The target was the LPS export ABC transporter periplasmic protein LptC.

Target sequence: MLKLPLFCLAIIFVSCSNTSKFNNINSSAKTPISIALNINTTHTDSGVVSTRLRSNKMLNFSDNKFPYFEFPEKIQIILFDKNKSETKIFSDYAISYSDTKLIDLRGNVVVSTPLKDTLFSDQLYYSSEMQWLFTDFSFRYVSEYKDIYGKGFNSDIEFKNVKFSDVSGYLSIEE

Starting minibinder sequence: MRVFFHRKHQLDLTEENDKILLEVMKEFAKPNSIGAIKEVEVLMKNSDTGLYEPVPLILRVVDD

A model of the two together, with the target as the first chain:
């Protein structure tokens, strides 16, 4: 017991120079009210599962004036349509804004649909209110016969209504 | 054989427009058209208005 306080004091001295680096890292500014590890949550809509969210780590900032949750260590979101079909979304990092029901997914974003369409991007917004996926960043969209890339992607969660803003690509034409 | 395309502005890829695009590409993609570059206008349905509009595309047949 007595040695632990002295060890903590030594750590404090070493971290004095880290205070300035902490200020740069702490540009998000706050201590979370809770931290959850290895989360796996299921959300229902009218008694039917609509979303499953998995992540290694969730930081809870829901006490902020603009409440949010931060997922600094990967996130997986599974979206279910009314036919129980699954759209899967992966990224390295996310921020979920509770008030606007908007998730900002960042880093190696991958979206896979039941029809095996795949979207790749560095950033993607998911609006749970609109059931809509969108980004102004560069993207690549791959299907069985399409390989499309560009900047600016907008779609429903099943990729049935896709809009591109500046696009090039290839369609495979077969025998 | 693949067809390269480019569209500078918005392209709506609904199920209907996807079929339209594929049919245009099939008509353009002939063995004697390899390397050809063509500017075309494709009538596609604007998903916001419900109206058919000419969509300019640049196409090029690629032999893979």
């Amino acid at each position: 017991m007595l040695k632990l306080p002295l060890f903590c004091l030594a750590i404090i001295f070493v971290s004095c120079s880290n205070t300035s680096k902490f200020n740069n890292i702490n540009s998000s500014a706050k201590t979370p009210i809770s931290i959850a590890l290895n989360i796996n949550t299921t959300h229902t809509d009218s008694g039917v599962v609509s979303t499953r969210l998995r992540s290694n780590k969730m930081l809870n900032f829901s006490d902020n004036k603009f409440p949010y949750f931060e997922f600094p260590e990967k996130i997986q979101i599974i979206l279910f349509d009314k036919n129980k079909s699954e759209t899967k979304i992966f990224s390295d990092y996310a921020i979920s804004y509770s008030d606007t029901k908007l998730i900002d997914l960042r880093g190696n974003v991958v979206v896979s649909t039941p029809l095996k369409d795949t979207l790749f991007s560095d950033q993607l917004y998911y609006s749970s209110e609109m059931q809509w996926l969108f980004t102004d960043f560069s993207f690549r969209y791959v299907s069985e016969y399409k390989d499309i890339y560009g900047k600016g992607f907008n779609s429903d969660i099943e990729f049935k209504n896709v809009k591109f803003s500046d696009v090039s690509g290839y369609l495979s034409i077969e025998e | 054989m693949r067809v390269f395309f480019h569209r500078k502005h918005q392209l709506d890829l609904t199920e209907e427009n996807d079929k339209i695009l594929l049919e245009v590409m099939k008509e353009f993609a002939k063995p004697n058209s390899i390397g050809a570059i063509k500017e075309v206008e494709v009538l596609m349905k604007n998903s916001d208005t419900g109206l058919y509009e000419p969509v300019p595309l640049i196409l090029r047949v690629v032999d893979d």

All structures and binding outcomes here were computed, not measured.

With p.Lys8Arg, p.Gln10Trp and p.Ser47Trp, predicted binding suffered greatly. Both new loop tryptophans lay against target Lys163, and Trp10 also reached target Asn154, Phe164 and Ser165. However, binder Asp48 lost its salt bridge to that lysine, suggesting that the bulky rings crowded a useful charge pair. The starting design remained the parent sequence.

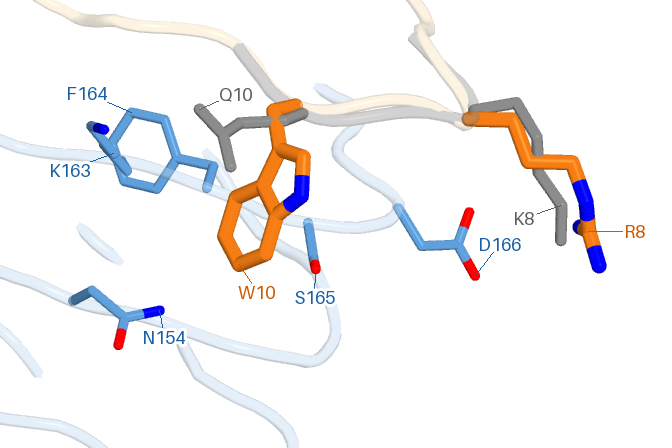
Substitutions p.Gln10Trp and p.Lys8Arg near target Asn154 and Lys163 to Asp166, with old side chains gray, new ones orange and target residues blue. The close-ups each come from a single predicted structure, whose polar contacts are dashed; some don't hold up in repeat predictions, and the text doesn't count them.

The variant carrying p.Phe5His and p.Gln10Phe was predicted to be a far weaker binder than the parent sequence. Phe5, on the binder's first strand, had nestled against target Ile148, Val167, Gly169 and Leu171. The variant could not be placed reliably on the target. Polar histidine probably suited that greasy patch poorly, although the loop substitution may have contributed.

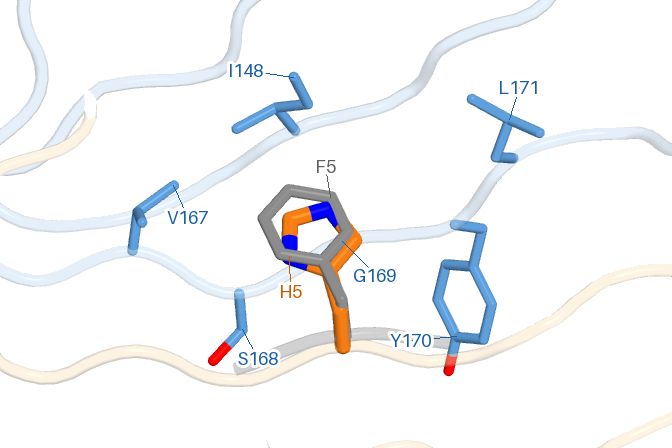
Substitution p.Phe5His beside target Ile148, Val167, Gly169 and Leu171.

Following p.Asp18Asn and p.Ser47Arg, the target was expected to be bound about as well as by the parent sequence, which was retained. In the binder's helix, Asn18 replaced a salt bridge to target Lys146 with a hydrogen bond and no longer bonded to target Tyr145. Binder Arg47 brought a like charge near target Lys163, whose salt bridge disappeared. New contacts between binder Glu15 and target Lys160 may have compensated.

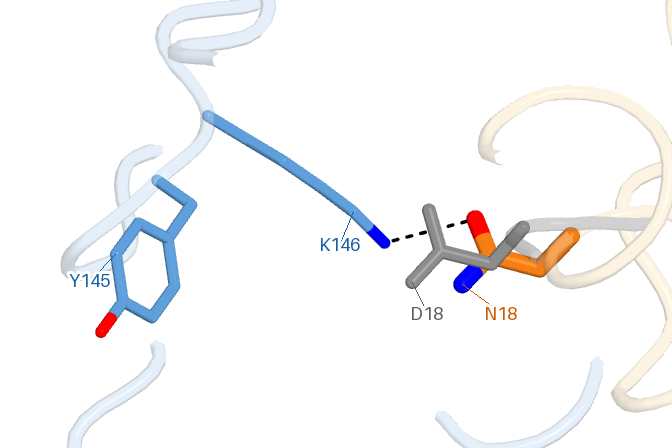
Substitution p.Asp18Asn beside target Tyr145 and Lys146.

The pair p.Phe4Trp and p.Leu22Met was evaluated for its effect on binding, and the prediction was favorable. On the first strand, Trp4 preserved packing against target Ser168 and Tyr170 and added a hydrogen bond to target Tyr149, something a phenylalanine ring lacks the nitrogen to donate. In the helix, Met22 touched target Leu171, whereas leucine had touched target Tyr145. Either substitution could explain the gain, and both entered the parent sequence.

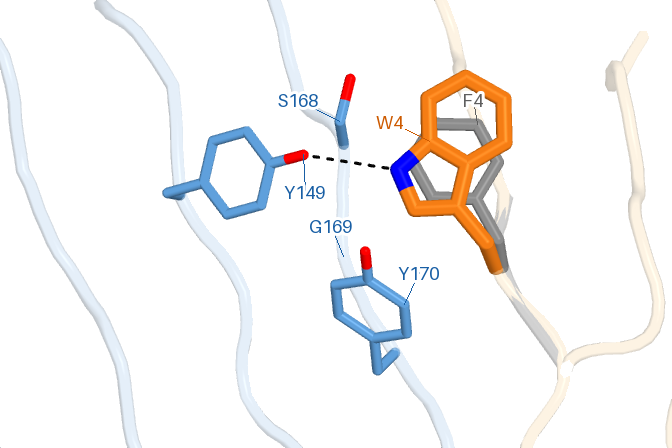
Substitution p.Phe4Trp among target Tyr149, Ser168, Gly169 and Tyr170.

The predicted change in binding for p.Asp12Glu, p.Leu13Ala and p.Met22Val was a decrease. On the binder's second strand, Ala13 kept its backbone hydrogen bond to target Val162 but no longer reached target Lys146, and binder Leu11 lost its packing against target Phe164. Glu12 and Val22 kept their predecessors' partners. Trimming the leucine plausibly loosened this strand, though its effect was not isolated.

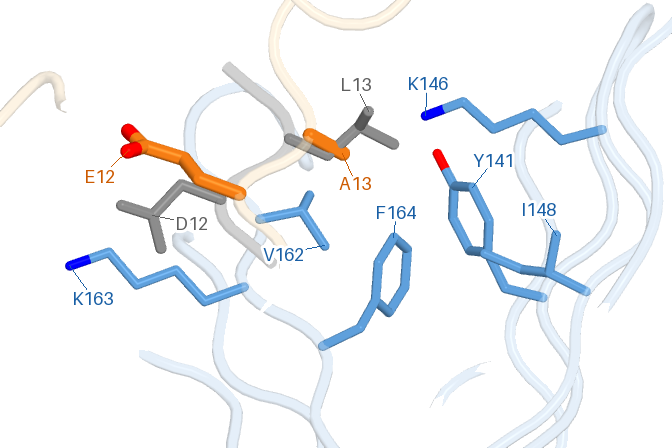
Substitutions p.Leu13Ala and p.Asp12Glu near target Lys146, Val162, Lys163 and Phe164.

Consider p.Gln10Leu, p.Ala29Leu and p.Ser47Val, which together hurt predicted binding. Binder Ser47 had hydrogen-bonded to target Lys163 in the parent sequence; valine, lacking a hydroxyl, only grazed it, while Leu10 leaned against it. Helix residue Leu29 still met target Ile173, but binder Met1 lost its backbone hydrogen bond there. The extra hydrophobic contact apparently did not repay the lost polar bonds.

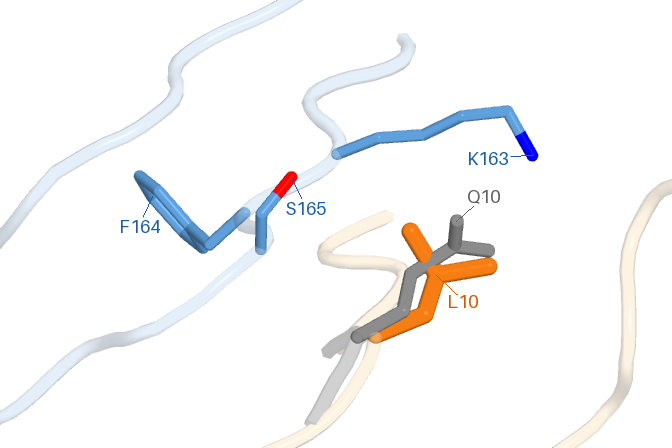
Substitution p.Gln10Leu beside target Lys163, Phe164 and Ser165.

As for p.Arg2Tyr, p.Val3Ser and p.Arg7Met, modelled binding suffered severely. The first strand's backbone hydrogen bonds survived, but its packing thinned. Tyr2 touched only target Ser172, where arginine had also covered Tyr170 and Leu171, and Met7 gave up packing against target Val167. The binder's helix also lost contact with target Ile173. Strand pairing seemed to need support from side chains.

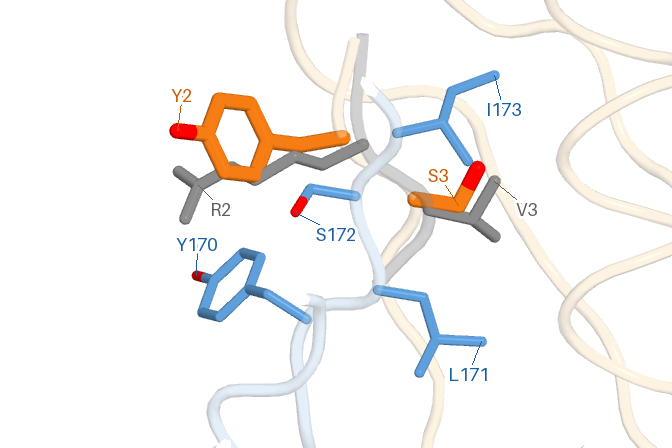
Substitutions p.Arg2Tyr and p.Val3Ser along target Tyr170 to Ile173.

The variant with p.Arg2Gln, p.Arg7Lys and p.Gln10Val was a weaker predicted binder than the parent sequence. Gln2 stayed against target Tyr170 and hydrogen-bonded to target Ser172, but left target Leu171. Lys7 held target Val167 through the backbone alone, and binder Phe5 lost contact with target Ser168. The arginines' longer reach may have mattered, although neither was changed alone.

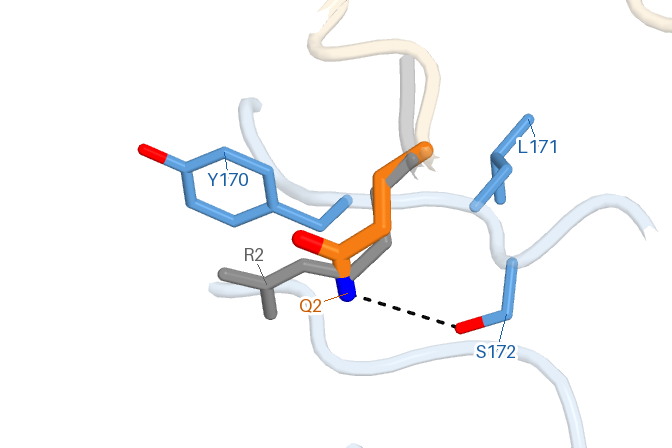
Substitution p.Arg2Gln beside target Tyr170, Leu171 and Ser172.

After p.Phe5Ser, p.Gln10Met and p.Asp12Glu, the target was expected to be bound far worse than by the parent sequence. No dependable bound arrangement emerged, so the new contacts could not be read. Serine is too small and polar to replace a phenyl ring against target Ile148, Val167 and Leu171, making the loss of binder Phe5 the likeliest cause.

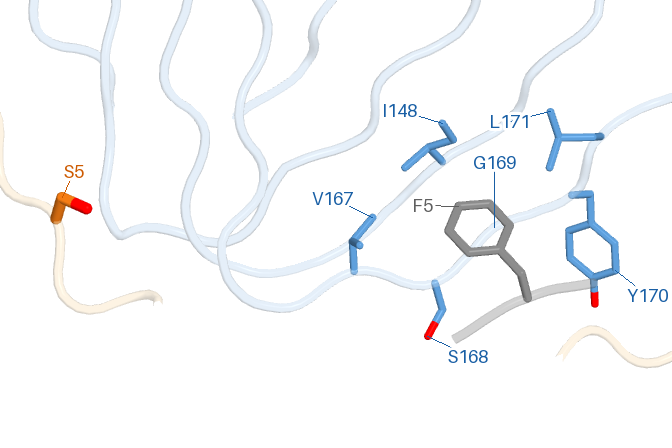
Substitution p.Phe5Ser, with the variant overlaid on the parent sequence's pose, near target Ile148 and Val167 to Leu171.

When p.Arg2Lys and p.His9Asp were evaluated, the computed effect on binding was about neutral, and neither was kept. Lys2 retained target Tyr170 but not Leu171 or Ser172, while loop residue Asp9, like histidine, only skimmed the target. Binder Lys8 gained a backbone hydrogen bond to target Asp166. Arginine's wider contacts at position 2 thus appeared dispensable, or were offset elsewhere.

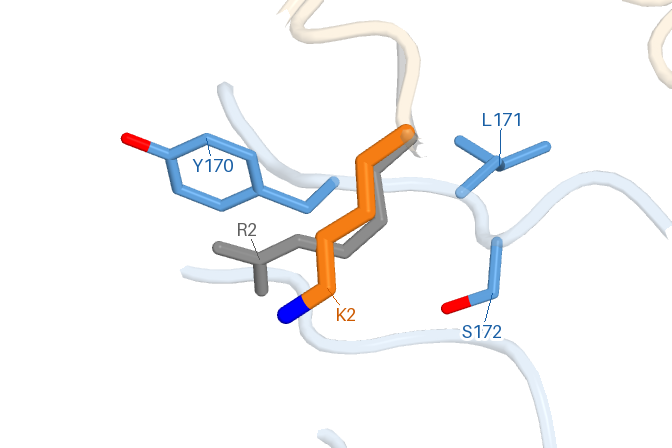
Substitution p.Arg2Lys beside target Tyr170, Leu171 and Ser172.

For p.Val3Leu and p.Ala29Tyr, the computed change in binding was a decrease. Leu3 preserved the strand's backbone hydrogen bond to target Leu171, but Tyr29 scarcely met target Ile173, against which alanine had fitted. Binder Arg2 and Met22 both lost contact with target Leu171. The larger side chains may have disturbed the way strand and helix jointly enclosed this end of the target.

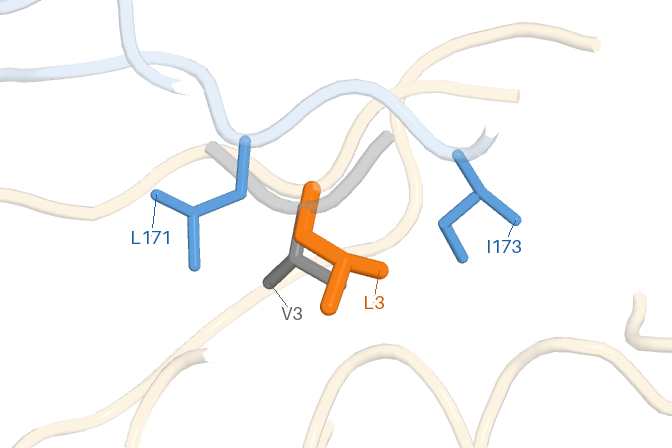
Substitution p.Val3Leu near target Leu171 and Ile173.

Take p.Gln10Thr, p.Asp12Glu and p.Glu23Asp, which left predicted binding essentially unchanged. Thr10 rested against target Lys163, which glutamine had only brushed, and Glu12 met the same lysine as aspartate had. Helix position 23 made no lasting target contact with either acid. These mild substitutions seemed tolerated, but were not carried forward.

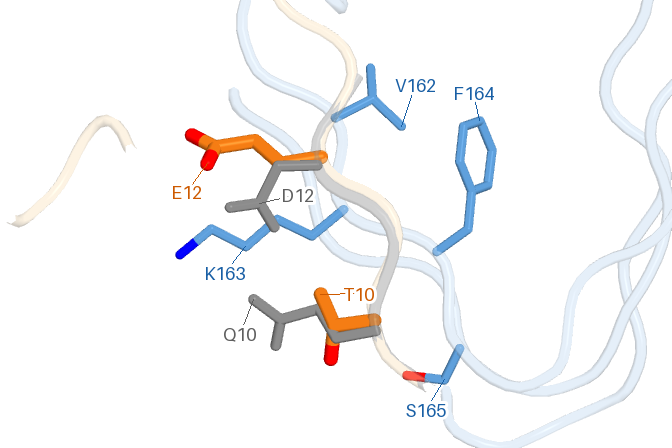
Substitutions p.Gln10Thr and p.Asp12Glu along target Val162 to Ser165.

In the case of p.Arg2Met, p.Trp4Leu and p.Gln10Glu, predicted binding fell sharply. Leu4 still touched target Tyr170 but lost target Ser168 and the hydrogen bond to target Tyr149. Met2 left target Leu171, and binder Met1 lost its backbone bond to target Ile173. Binder Glu10 and Asp12 both formed salt bridges with target Lys163, yet these apparently could not make up for a poorer fit along the first strand.

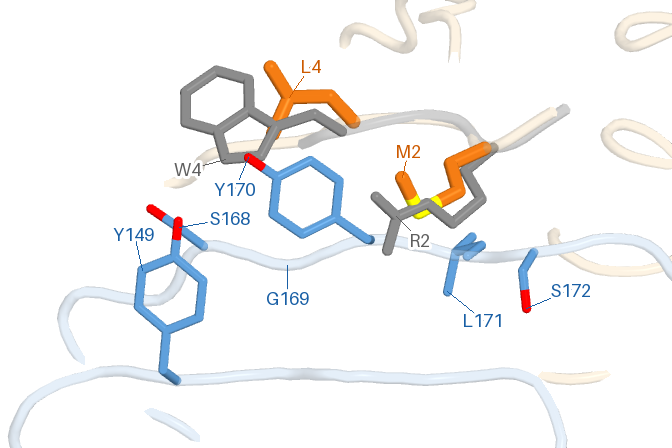
Substitutions p.Arg2Met and p.Trp4Leu near target Tyr149 and Ser168 to Ser172.

The variant combining p.Asp12Glu, p.Pro31Leu and p.Arg60Lys was predicted to be a stronger binder than the parent sequence. The contacts did not explain why: Glu12 still lay against target Lys163, and neither helix position 31 nor position 60, on the fourth strand, steadily touched the target. Binder Gln10 gained packing, while binder Leu13 and Ala29 lost some. Removing proline might have steadied the helix, but this was not isolated. All three substitutions joined the parent sequence.

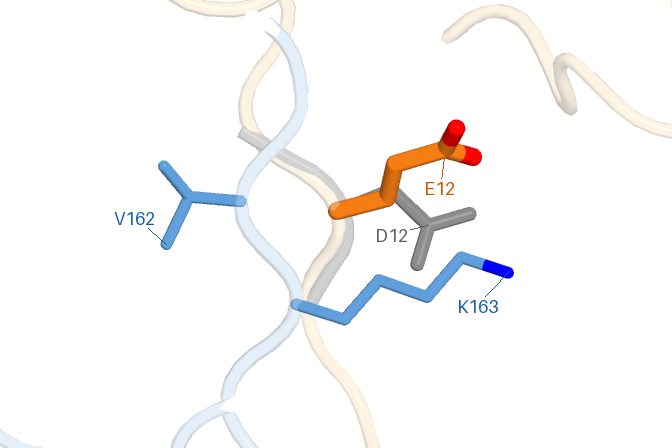
Substitution p.Asp12Glu beside target Val162 and Lys163.

Following p.Phe5His, p.Leu11Ile and p.Leu21Glu, the target was expected to be held much more weakly than by the parent sequence. No trustworthy complex was obtained. Binder Leu11 had rested on target Phe164 and Val167, while binder Phe5 and helix residue Leu21 had shared target Leu171. Placing a polar ring and a negative charge against this hydrophobic surface was probably costly.

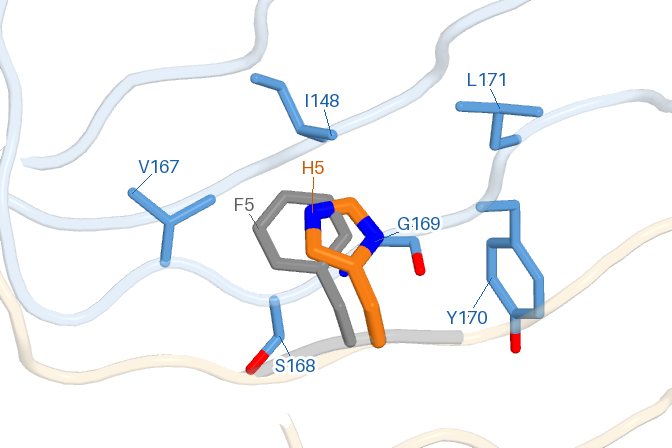
Substitution p.Phe5His among target Ile148 and Val167 to Leu171.

The pair p.His9Glu and p.Lys45Arg was assessed for binding, and the prediction was roughly neutral, so the parent sequence stood. Glu9 stayed at the fringe of the interface, and position 45, on the third strand, had no consistent target partner before or after. Binder Leu11 lost its packing against target Phe164 without evident cost.

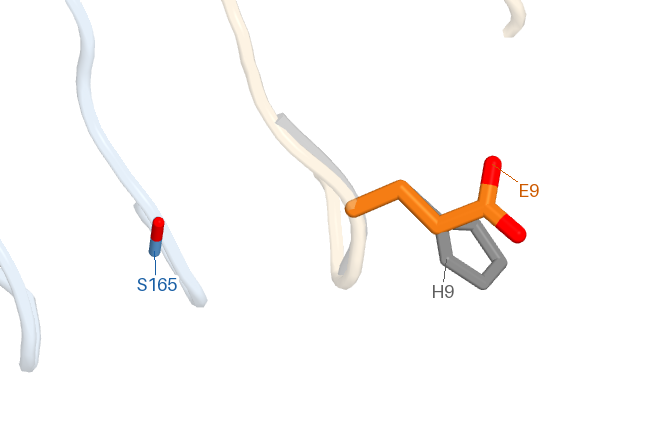
Substitution p.His9Glu beside target Ser165.

The best design overall carried p.Phe4Trp, p.Asp12Glu, p.Leu22Met, p.Pro31Leu and p.Arg60Lys. It was predicted to bind far better than the starting design, with a confidently modelled interface.

Final sequence: MRVWFHRKHQLELTEENDKILMEVMKEFAKLNSIGAIKEVEVLMKNSDTGLYEPVPLILKVVDD

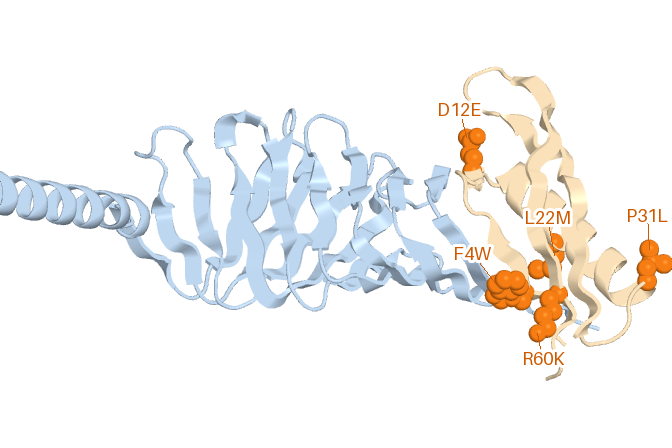
The whole final complex, with the target pale blue, the binder pale orange and side chains that differ from the start as orange spheres.

Against LptC, the predictions favored a binder that paired backbone to backbone with the target, using positions 1, 3, 5 and 7 along target Ile173 to Val167, and positions 11 and 13 along target Phe164 and Val162. On the binder's strands, they favored a long basic residue at 2, valine at 3, tryptophan at 4 for packing and hydrogen bonding, phenylalanine at 5 for the hydrophobic patch, and leucines at 11 and 13. Binder His6, never varied, hydrogen-bonded to target Val167 and Ser168. Hydrophobic helix residues at 21, 22 and 25 covered target Leu171, while binder Asp18 and Asp48 supplied apparently replaceable salt bridges to target Lys146 and Lys163.

The predictions most consistently disfavored variants with a polar residue at binder position 5. They also argued against leucine at 4, alanine at 13, bulk at 29, and aromatic rings in the loops around target Lys163. Because substitutions always came in groups, each of these preferences remained an inference.